Tuning an antibody against a cytochrome c oxidase subunit

An arginine stands out from a helix of this eukaryotic cytochrome c oxidase subunit, in a site otherwise rich in acidic side chains. Our binder is the variable region of an antibody, with a heavy chain and a light chain. All structures and binding effects here are computed, not measured, and they could be wrong.

The target sequence is CIFFIQLETAPADFRFPTTNQTRHCFTRYIEYHRCVAAKGEGAPECDKFARYYRALCPGEWIDRWNEQRENGTFPGPL

The starting antibody is VH: EVQLVQSGRGLVRPGGSLRLSCAASGFTFSDYRMSWVRQGPGMGLEWVSTIDDLGDRIYYVDSVKGRFTISRDNSKDTLFLHMTSLRAEDTAVYYCAKGRGKSYDASPFDSWGQGTLVTVSS VL: DIVMTQSPSTLSASVGDRVTITCRASQSIGTRLAWYQQKPGKAPKLLMYKASNLATGVPSRFSGSGSGTEFTLTISSLQTDDFATYYCQKVSYRSYTFGPGTKVEIK

Predicted complex (target, then binder):
Amino acid sequence: CIFFIQLETAPADFRFPTTNQTRHCFTRYIEYHRCVAAKGEGAPECDKFARYYRALCPGEWIDRWNEQRENGTFPGPL
Amino acid sequence: EVQLVQSGRGLVRPGGSLRLSCAASGFTFSDYRMSWVRQGPGMGLEWVSTIDDLGDRIYYVDSVKGRFTISRDNSKDTLFLHMTSLRAEDTAVYYCAKGRGKSYDASPFDSWGQGTLVTVSS
Amino acid sequence: DIVMTQSPSTLSASVGDRVTITCRASQSIGTRLAWYQQKPGKAPKLLMYKASNLATGVPSRFSGSGSGTEFTLTISSLQTDDFATYYCQKVSYRSYTFGPGTKVEIK
């Protein structure tokens, strides 16, 4: 994934200082959306993945990724 | 039964301030996105603002940014809209609305309050 | 910014008629579209979500179709309760945009 190759340079956002948290955040975000694709929106078994990425990811990253998914420009495997 | 009961009407001069409230019942308020939608006299619907379940992510239509503040009190199941620097074009019926799905997903509005008329005139 | 348009602006019809309302988005929105019904003096009511799914309690004479930039709401046999204004809505995480509305009037 192109996003993973860029993680070391992408975390220039000074509010989030570690690359490992960035990878964990992105992984959990993807897990949630794959769960929803498989189980349907609102499926209770997907709620834990939402809680994980919301606990790890800055809101601005979530906003950006949601917009990218809506526009078809999301860099991850979704 | 889902209910959204809004505060009464307001009359304000240009530049004034007003706070709208919307009391929720019949669902777990803290699980859902909440929104404000307005409708000017004889006009269509215009989305104003949305707040996520925890109040962490907040979105506004550009015309109200910097003037309006959406907030929620999950302990009292109440949604608020604090409006400042009001203009004549803000005159509208303001509806509060509940998102259909859980806050993690974008969803349309499956329950609406009765509306609050806000009139901004000199 | 995505612009939503609807056609026609106003439609006159008789009970029993098949009615079709069109909504267009300026850019593809996939199936992220909802439809609402609004009667004078009342709050809107959700009719359809994800372009083609009926909301709870909505009669089966309502149906929706479309994806991308063009969507339709169809009422298969118009009834007296259906005279209202209908709005489409783009649904997104960060914003929502309503169409300008289509008024369905008694002929």
């Amino acid at each position: 994934c192109i996003f993973f190759i860029q993680l070391e340079t992408a975390p220039a956002d000074f509010r989030f200082p570690t690359t490992n948290q960035t990878r964990h955040c992105f992984t959990r975000y993807i897990e949630y959306h794959r769960c929803v694709a498989a189980k349907g929106e609102g499926a209770p078994e997907c709620d834990k993945f939402a809680r994980y990425y919301r606990a790890l990811c800055p809101g601005e990253w979530i906003d950006r990724w949601n917009e990218q998914r809506e526009n078809g420009t999301f860099p991850g495997p979704l | 039964e889902v209910q959204l009961v809004q505060s009464g009407r307001g009359l304000v001069r240009p530049g004034g301030s007003l706070r709208l409230s919307c009391a929720a019942s019949g669902f777990t308020f803290s699980d859902y996105r909440m929104s404000w939608v307005r409708q000017g006299p004889g006009m269509g619907l215009e989305w104003v603002s949305t707040i996520d379940d925890l109040g962490d992510r907040i979105y506004y239509v550009d015309s109200v940014k910097g003037r309006f503040t959406i907030s929620r009190d999950n302990s009292k199941d109440t949604l608020f809209l604090h409006m400042t620097s009001l203009r004549a074009e803000d005159t509208a019926v303001y509806y509060c609305a509940k998102g259909r799905g859980k806050s993690y997903d974008a969803s349309p509005f499956d329950s609406w309050g009765q509306g609050t008329l806000v009139t901004v005139s000199s | 910014d995505i612009v939503m348009t609807q056609s026609p602006s106003t439609l006159s019809a008789s009970v029993g008629d098949r009615v079709t309302i069109t909504c267009r988005a300026s850019q593809s929105i996939g199936t992220r579209l909802a439809w609402y019904q609004q009667k004078p003096g009342k709050a809107p009511k959700l009719l359809m979500y994800k372009a083609s799914n009926l909301a709870t309690g909505v009669p089966s004479r309502f149906s929706g179709s479309g994806s991308g930039t063009e969507f339709t709401l169809t009422i298969s046999s118009l009834q007296t309760d259906d005279f209202a204004t209908y709005y489409c809505q783009k649904v997104s995480y960060r914003s929502y945009t309503f169409g300008p509305g289509t008024k369905v009037e008694i002929k």

Numbering runs sequentially along each chain shown and follows no antibody scheme. That arginine is the target's Arg54, which initially pairs with heavy-chain Asp52 and Asp53. Each variant is built from the best design so far, the incumbent, and judged against it.

The first variant swaps heavy-chain arginine 57 to phenylalanine and light-chain arginine 94 to serine. Arg57 rests on the target's Gly59 and forms a salt bridge with Asp63, while Arg94 leans on Asp63 and pairs with Glu67. The predicted effect on binding is strongly unfavorable. The variant cannot be placed on the target reliably, so the starting design stays. Removing positive charge opposite an acidic patch is a plausible cause, though neither swap can be singled out.

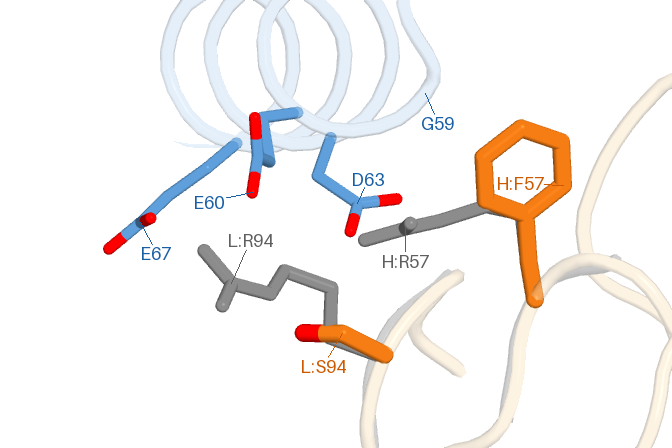
Heavy-chain arginine 57 to phenylalanine and light-chain arginine 94 to serine, laid onto the earlier pose near target Gly59, Asp63 and Glu67, with old side chains gray, new ones orange and the target blue. Dashes in these pictures mark polar contacts in a single prediction; the text goes by what most predictions agree on, which may be fewer bonds.

Next is heavy-chain glycine 101 to leucine, in the third binding loop, CDR-H3. The glycine has no steady contact with the target. Modeling suggests that the binder gains affinity, and this variant becomes the incumbent. The leucine packs against Glu41 in a target loop, probably adding buried surface where glycine offered none. The gain comes despite losses elsewhere, including the salt bridge from heavy-chain Asp52 to the target's Arg54.

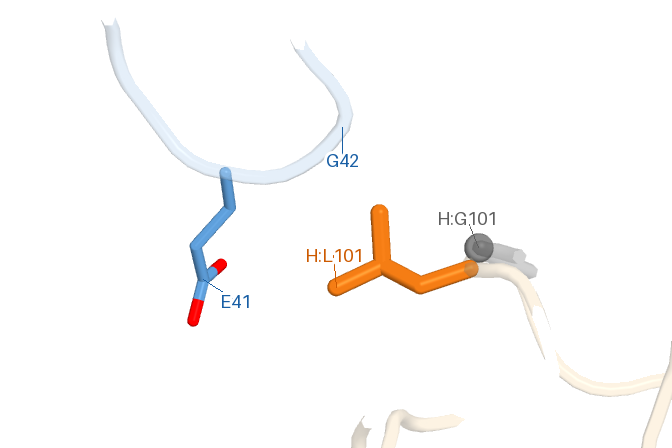
Heavy-chain glycine 101 to leucine, beside target Glu41 and Gly42.

In the same loop, heavy-chain aspartate 105 to tyrosine replaces a residue that hydrogen-bonds to the target's Tyr32 and packs against it. Under this variant, interaction is predicted to be heavily disfavored, so the aspartate stays. The new ring touches Tyr32 and Glu41 of the target, but the hydrogen bond is gone. A compact acceptor seems to be worth more here than extra bulk.

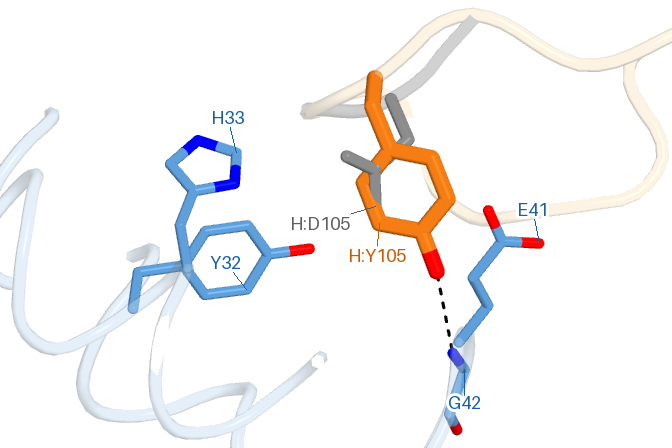
Heavy-chain aspartate 105 to tyrosine, with target Tyr32, His33 and Glu41.

Its neighbor changes next: heavy-chain tyrosine 104 to isoleucine. The tyrosine lies against the target's Tyr32, Asp47, Ala50 and Arg54. In this binder, the swap sharply reduces predicted binding and is dropped. Isoleucine reaches only Tyr53 and Arg54, and new contacts from CDR-H2 to the target's Arg54 do not compensate. A short, branched side chain probably cannot span the surface that the ring covers.

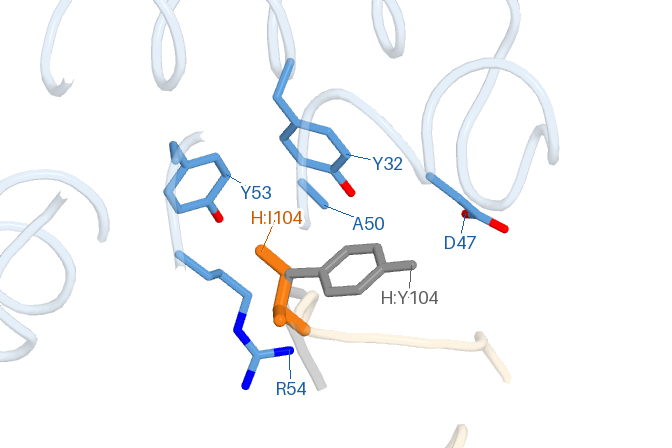
Heavy-chain tyrosine 104 to isoleucine, among target Tyr32, Asp47, Ala50, Tyr53 and Arg54.

The next variant combines heavy-chain leucine 54 to arginine with light-chain serine 92 to arginine. The leucine has no consistent partner, and the serine only grazes the target's Glu70. For this binder, the pair is expected to help binding, and both swaps join the incumbent. Light-chain Arg92 packs on Glu70, forms a salt bridge with it and hydrogen-bonds to Asn71. Heavy-chain Arg54 merely lands near the like charge of the target's own Arg54. The light-chain contacts offer the easier explanation, but neither swap is tested alone.

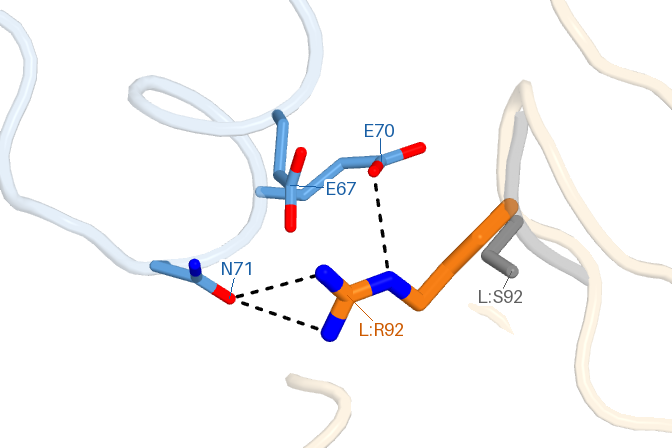
Light-chain serine 92 to arginine, with target Glu67, Glu70 and Asn71.

Then come heavy-chain arginine 54 to glutamine and light-chain arginine 32 to tyrosine. The former arginine sits near the target's Arg54. The latter, in CDR-L1, sits near the target's Arg69, packs on Glu70 and hydrogen-bonds to its backbone. When it comes to this pair, modeled binding gets worse, and both arginines stay. The glutamine finds no lasting contact, while the tyrosine keeps the packing but loses the hydrogen bond. That loss may outweigh any relief from like charges, although the two effects cannot be separated.

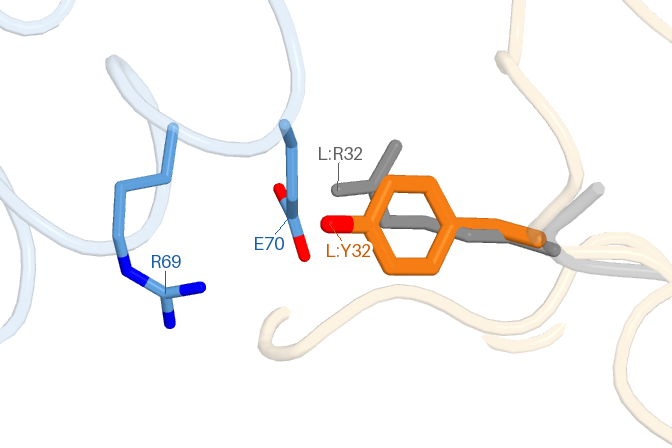
Light-chain arginine 32 to tyrosine, beside target Arg69 and Glu70.

In CDR-H2, heavy-chain tyrosine 59 to arginine changes a residue that packs on the target's Asp63 and hydrogen-bonds to it. The predicted effect is essentially nil, and the incumbent stands. The arginine forms a salt bridge with Asp63, and heavy-chain Arg57 gains a hydrogen bond to the backbone of the target's Gly59. This looks like an even trade between two ways of holding a carboxylate.

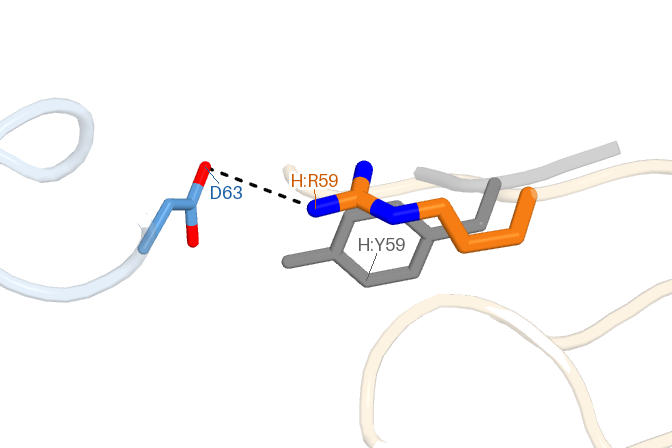
Heavy-chain tyrosine 59 to arginine, facing target Asp63.

Light-chain tyrosine 93 to glycine removes a side chain from CDR-L3. The tyrosine packs on the target's Asn66 and Glu70 and hydrogen-bonds to Arg69, with a further backbone hydrogen bond to Glu70. Modeling suggests a large loss of affinity, so the swap is discarded. Only the backbone bond survives. Glycine leaves Asn66 uncovered and may also make the loop too flexible.

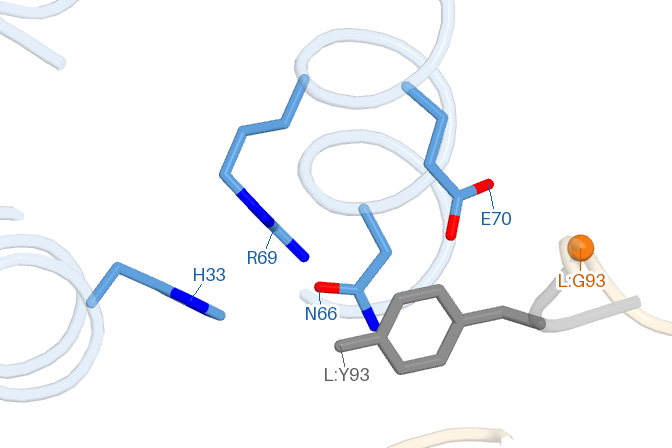
Light-chain tyrosine 93 to glycine, with target Asn66, Arg69 and Glu70.

Both positions return in a variant with heavy-chain tyrosine 59 to arginine and light-chain tyrosine 93 to aspartate. As before, the first tyrosine holds the target's Asp63, and the second meets Asn66, Arg69 and Glu70. Under this variant, interaction is predicted to be favored, and it becomes the incumbent. Arg59 bridges to Asp63, while Asp93 keeps the Asn66 packing and the backbone bond to Glu70. Since Arg59 alone changed little, the aspartate seems to make the difference, at least in its company. The ring is evidently dispensable, but the contacts do not explain the gain, as Asp93 sits near the like charges of Asp63 and Glu70.

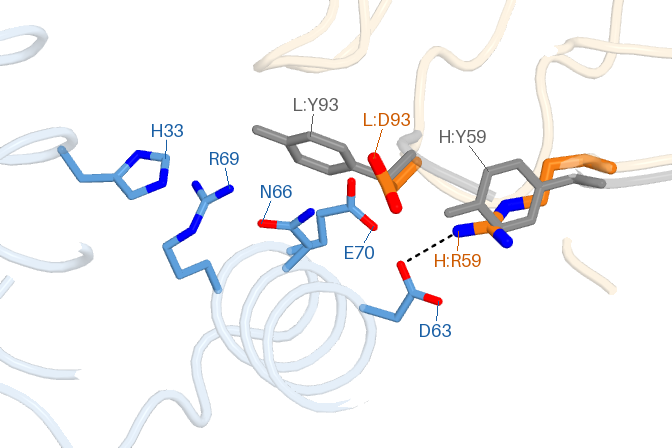
Light-chain tyrosine 93 to aspartate and heavy-chain tyrosine 59 to arginine, with target Asp63, Asn66, Arg69 and Glu70.

Heavy-chain arginine 100 to histidine alters a residue that now forms a salt bridge with the target's Glu41. In this binder, the swap hardly alters predicted binding and is not kept. The histidine makes no steady contact. The bridge may be cheap to lose because heavy-chain Leu101 and light-chain Lys50 also attend to Glu41.

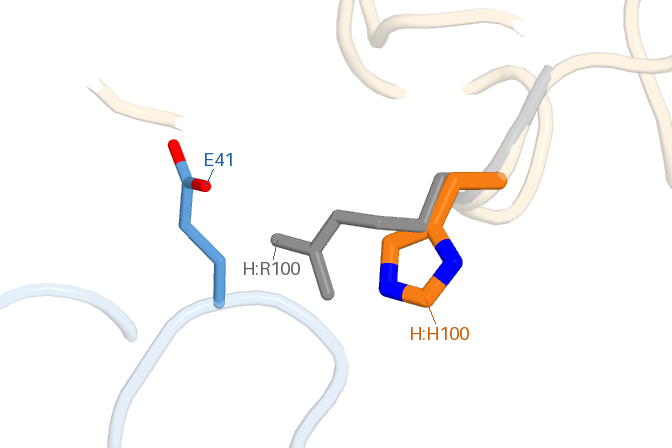
Heavy-chain arginine 100 to histidine, near target Glu41.

The next variant restores two original residues: heavy-chain arginine 59 to tyrosine and light-chain arginine 92 to serine. Arg59 pairs with the target's Asp63, and Arg92 engages Glu70 and Asn71. For this binder, the combination is expected to hinder binding, so the incumbent holds. The tyrosine only brushes Asp63, and the serine does the same at Glu70. The lost salt bridges are the likely cause, in unknown shares.

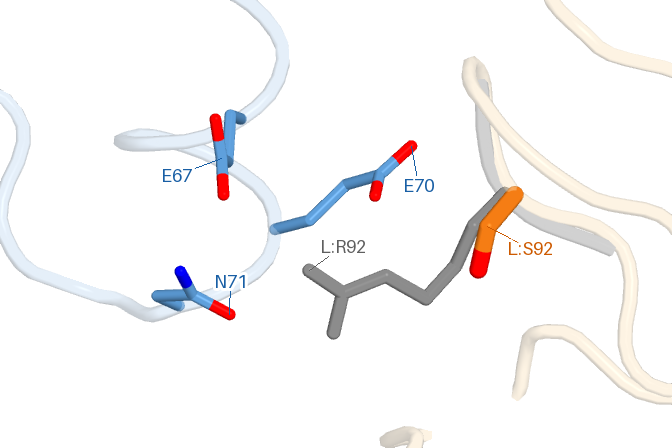
Light-chain arginine 92 to serine, with target Glu67, Glu70 and Asn71.

Back in CDR-H3, heavy-chain serine 103 to isoleucine accompanies heavy-chain tyrosine 104 to isoleucine. The serine just reaches the target's Arg54, and the tyrosine spans Tyr32, Asp47, Ala50 and Arg54. With these two, modeled binding gets worse, and neither is kept. Ile103 packs on Asp47, and Ile104 again settles on Tyr53 and Arg54. Neither takes over the contacts with Tyr32 and Ala50, which fits the earlier hint that the ring is hard to replace.

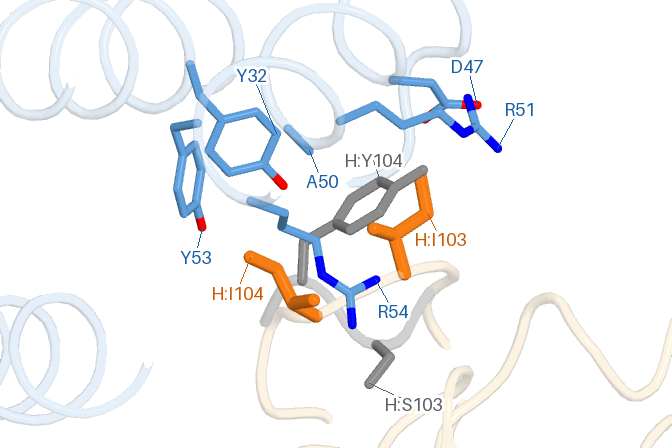
Heavy-chain serine 103 to isoleucine and tyrosine 104 to isoleucine, among target Tyr32, Asp47, Ala50, Tyr53 and Arg54.

Heavy-chain lysine 102 to asparagine changes the residue that forms a salt bridge with the target's Asp47. The predicted effect is severely unfavorable, and the lysine stays. No trustworthy bound structure emerges. Asparagine is shorter and uncharged, so the result suggests that this charge pair helps anchor the loop.

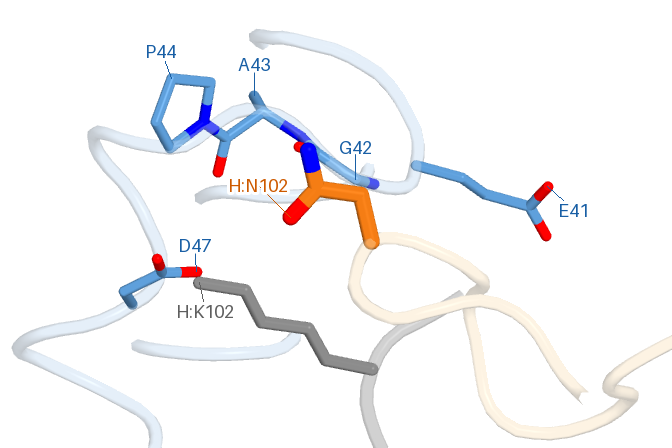
Heavy-chain lysine 102 to asparagine, laid onto the earlier pose near target Glu41 and Asp47.

The same exchange comes to CDR-L2, as light-chain lysine 50 to asparagine. This lysine packs on the target's Glu41 and pairs with its charge. Modeling suggests that the binder roughly retains its affinity, leaving the incumbent in place. The asparagine hydrogen-bonds to Glu41, apparently an adequate substitute at a glutamate that has other partners.

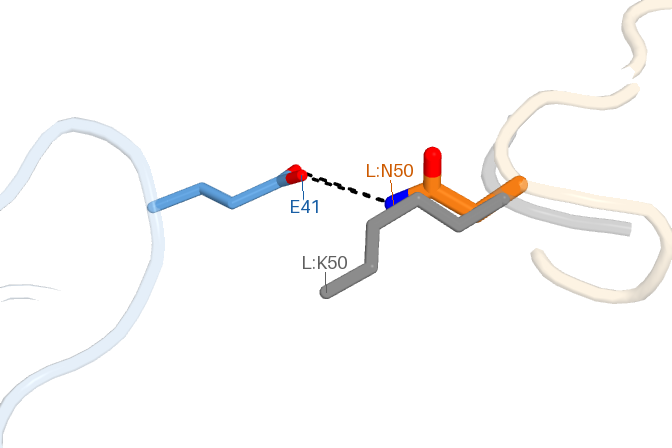
Light-chain lysine 50 to asparagine, beside target Glu41.

Next door in the framework is light-chain tyrosine 49 to asparagine, where the tyrosine makes only glancing contact with the target's Glu41. Under this variant, interaction is predicted to be largely unaffected, and the swap is not carried forward. The asparagine is just as distant a partner, so the position probably lies at the fringe of the interface.

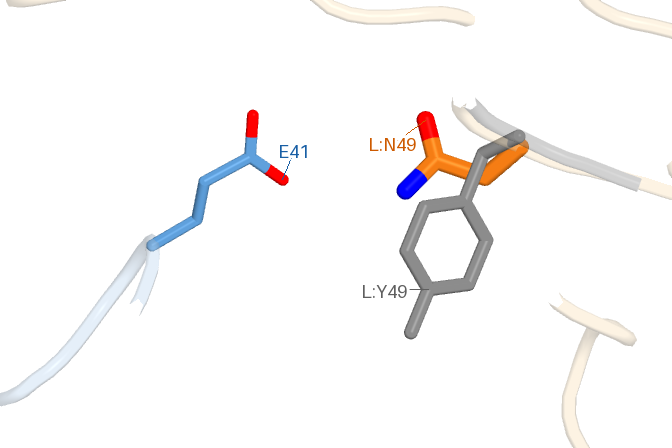
Light-chain tyrosine 49 to asparagine, near target Glu41.

Heavy-chain serine 103 to tyrosine enlarges a residue that scarcely meets the target's Arg54. In this binder, the swap reduces predicted binding, and the serine stays. The new ring packs on the target's Asp47, Ala50 and Arg54, while heavy-chain Tyr104 shifts toward Tyr53 and loses Tyr32, Asp47 and Ala50. The two rings appear to compete for the same surface.

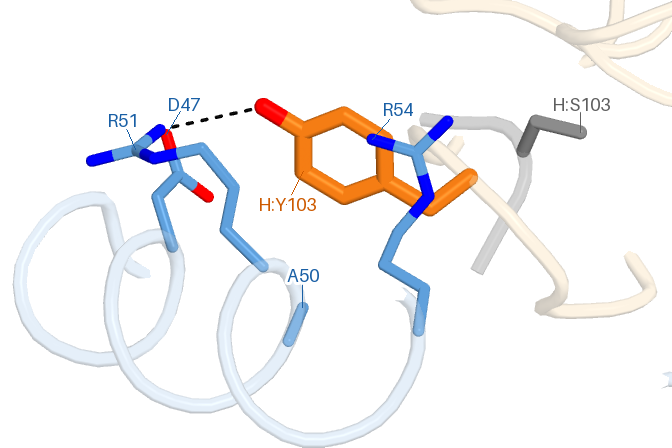
Heavy-chain serine 103 to tyrosine, with target Asp47, Ala50 and Arg54.

Another variant pairs heavy-chain aspartate 53 to glutamate with heavy-chain arginine 59 to glycine. These residues form salt bridges with the target's Arg54 and Asp63, respectively. For this binder, the pair is expected to hinder binding and is dropped. The glutamate keeps its bridge, but the glycine loses touch with the target. Despite some new CDR-H2 contacts, light-chain Arg32 loses its hydrogen bond to Glu70 and light-chain Arg94 its bridge to Glu67. The missing arginine is a reasonable suspect, though the longer acid could also shift the fit.

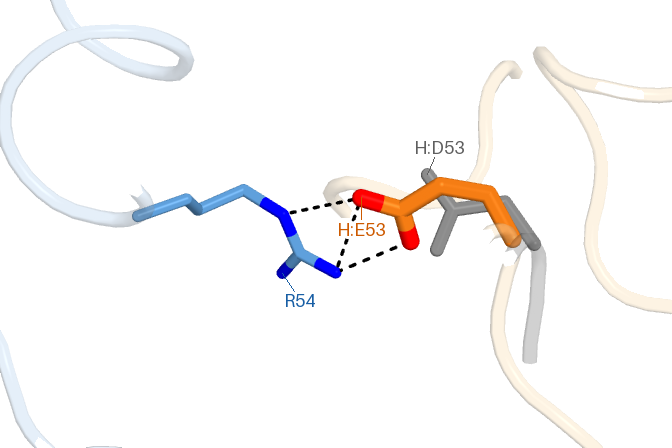
Heavy-chain aspartate 53 to glutamate, facing target Arg54.

The best design overall is therefore the incumbent that introduced light-chain Asp93. It also carries light-chain Arg92 and heavy-chain Arg54, Arg59 and Leu101. Its modeled interface is confident, and it is predicted to bind far better than the starting antibody.

The final sequences are VH: EVQLVQSGRGLVRPGGSLRLSCAASGFTFSDYRMSWVRQGPGMGLEWVSTIDDRGDRIRYVDSVKGRFTISRDNSKDTLFLHMTSLRAEDTAVYYCAKGRLKSYDASPFDSWGQGTLVTVSS VL: DIVMTQSPSTLSASVGDRVTITCRASQSIGTRLAWYQQKPGKAPKLLMYKASNLATGVPSRFSGSGSGTEFTLTISSLQTDDFATYYCQKVRDRSYTFGPGTKVEIK

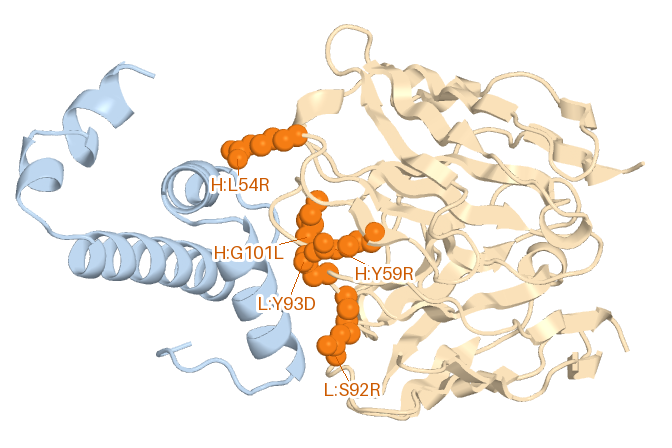
The final complex, with the target pale blue, the binder pale orange and the side chains that differ from the start as orange spheres.

For this target, the predictions favor a precisely fitted CDR-H3: a lysine at heavy-chain 102 for the target's Asp47, a tyrosine at 104 across Tyr32, Asp47, Ala50 and Arg54, and an aspartate at 105 to hydrogen-bond to Tyr32. Leucine at heavy-chain 101 adds useful packing on the target's Glu41, whose charged partners seem individually replaceable. Heavy-chain Asp53 supplies a countercharge for the target's Arg54.

Along the target's acidic stretch, the predictions favor arginines, at heavy-chain 57 and 59 for Asp63, light-chain 94 for Glu67, and light-chain 32 and 92 for Glu70, although that evidence comes mostly from paired swaps. Light-chain 93 does best with a side chain that packs on the target's Asn66, here aspartate alongside heavy-chain Arg59. The things to avoid are glycine at light-chain 93, bulk at heavy-chain 103 or 105, giving up the ring at heavy-chain 104, and stripping positive charge from the partners of the target's Asp47 and acidic stretch.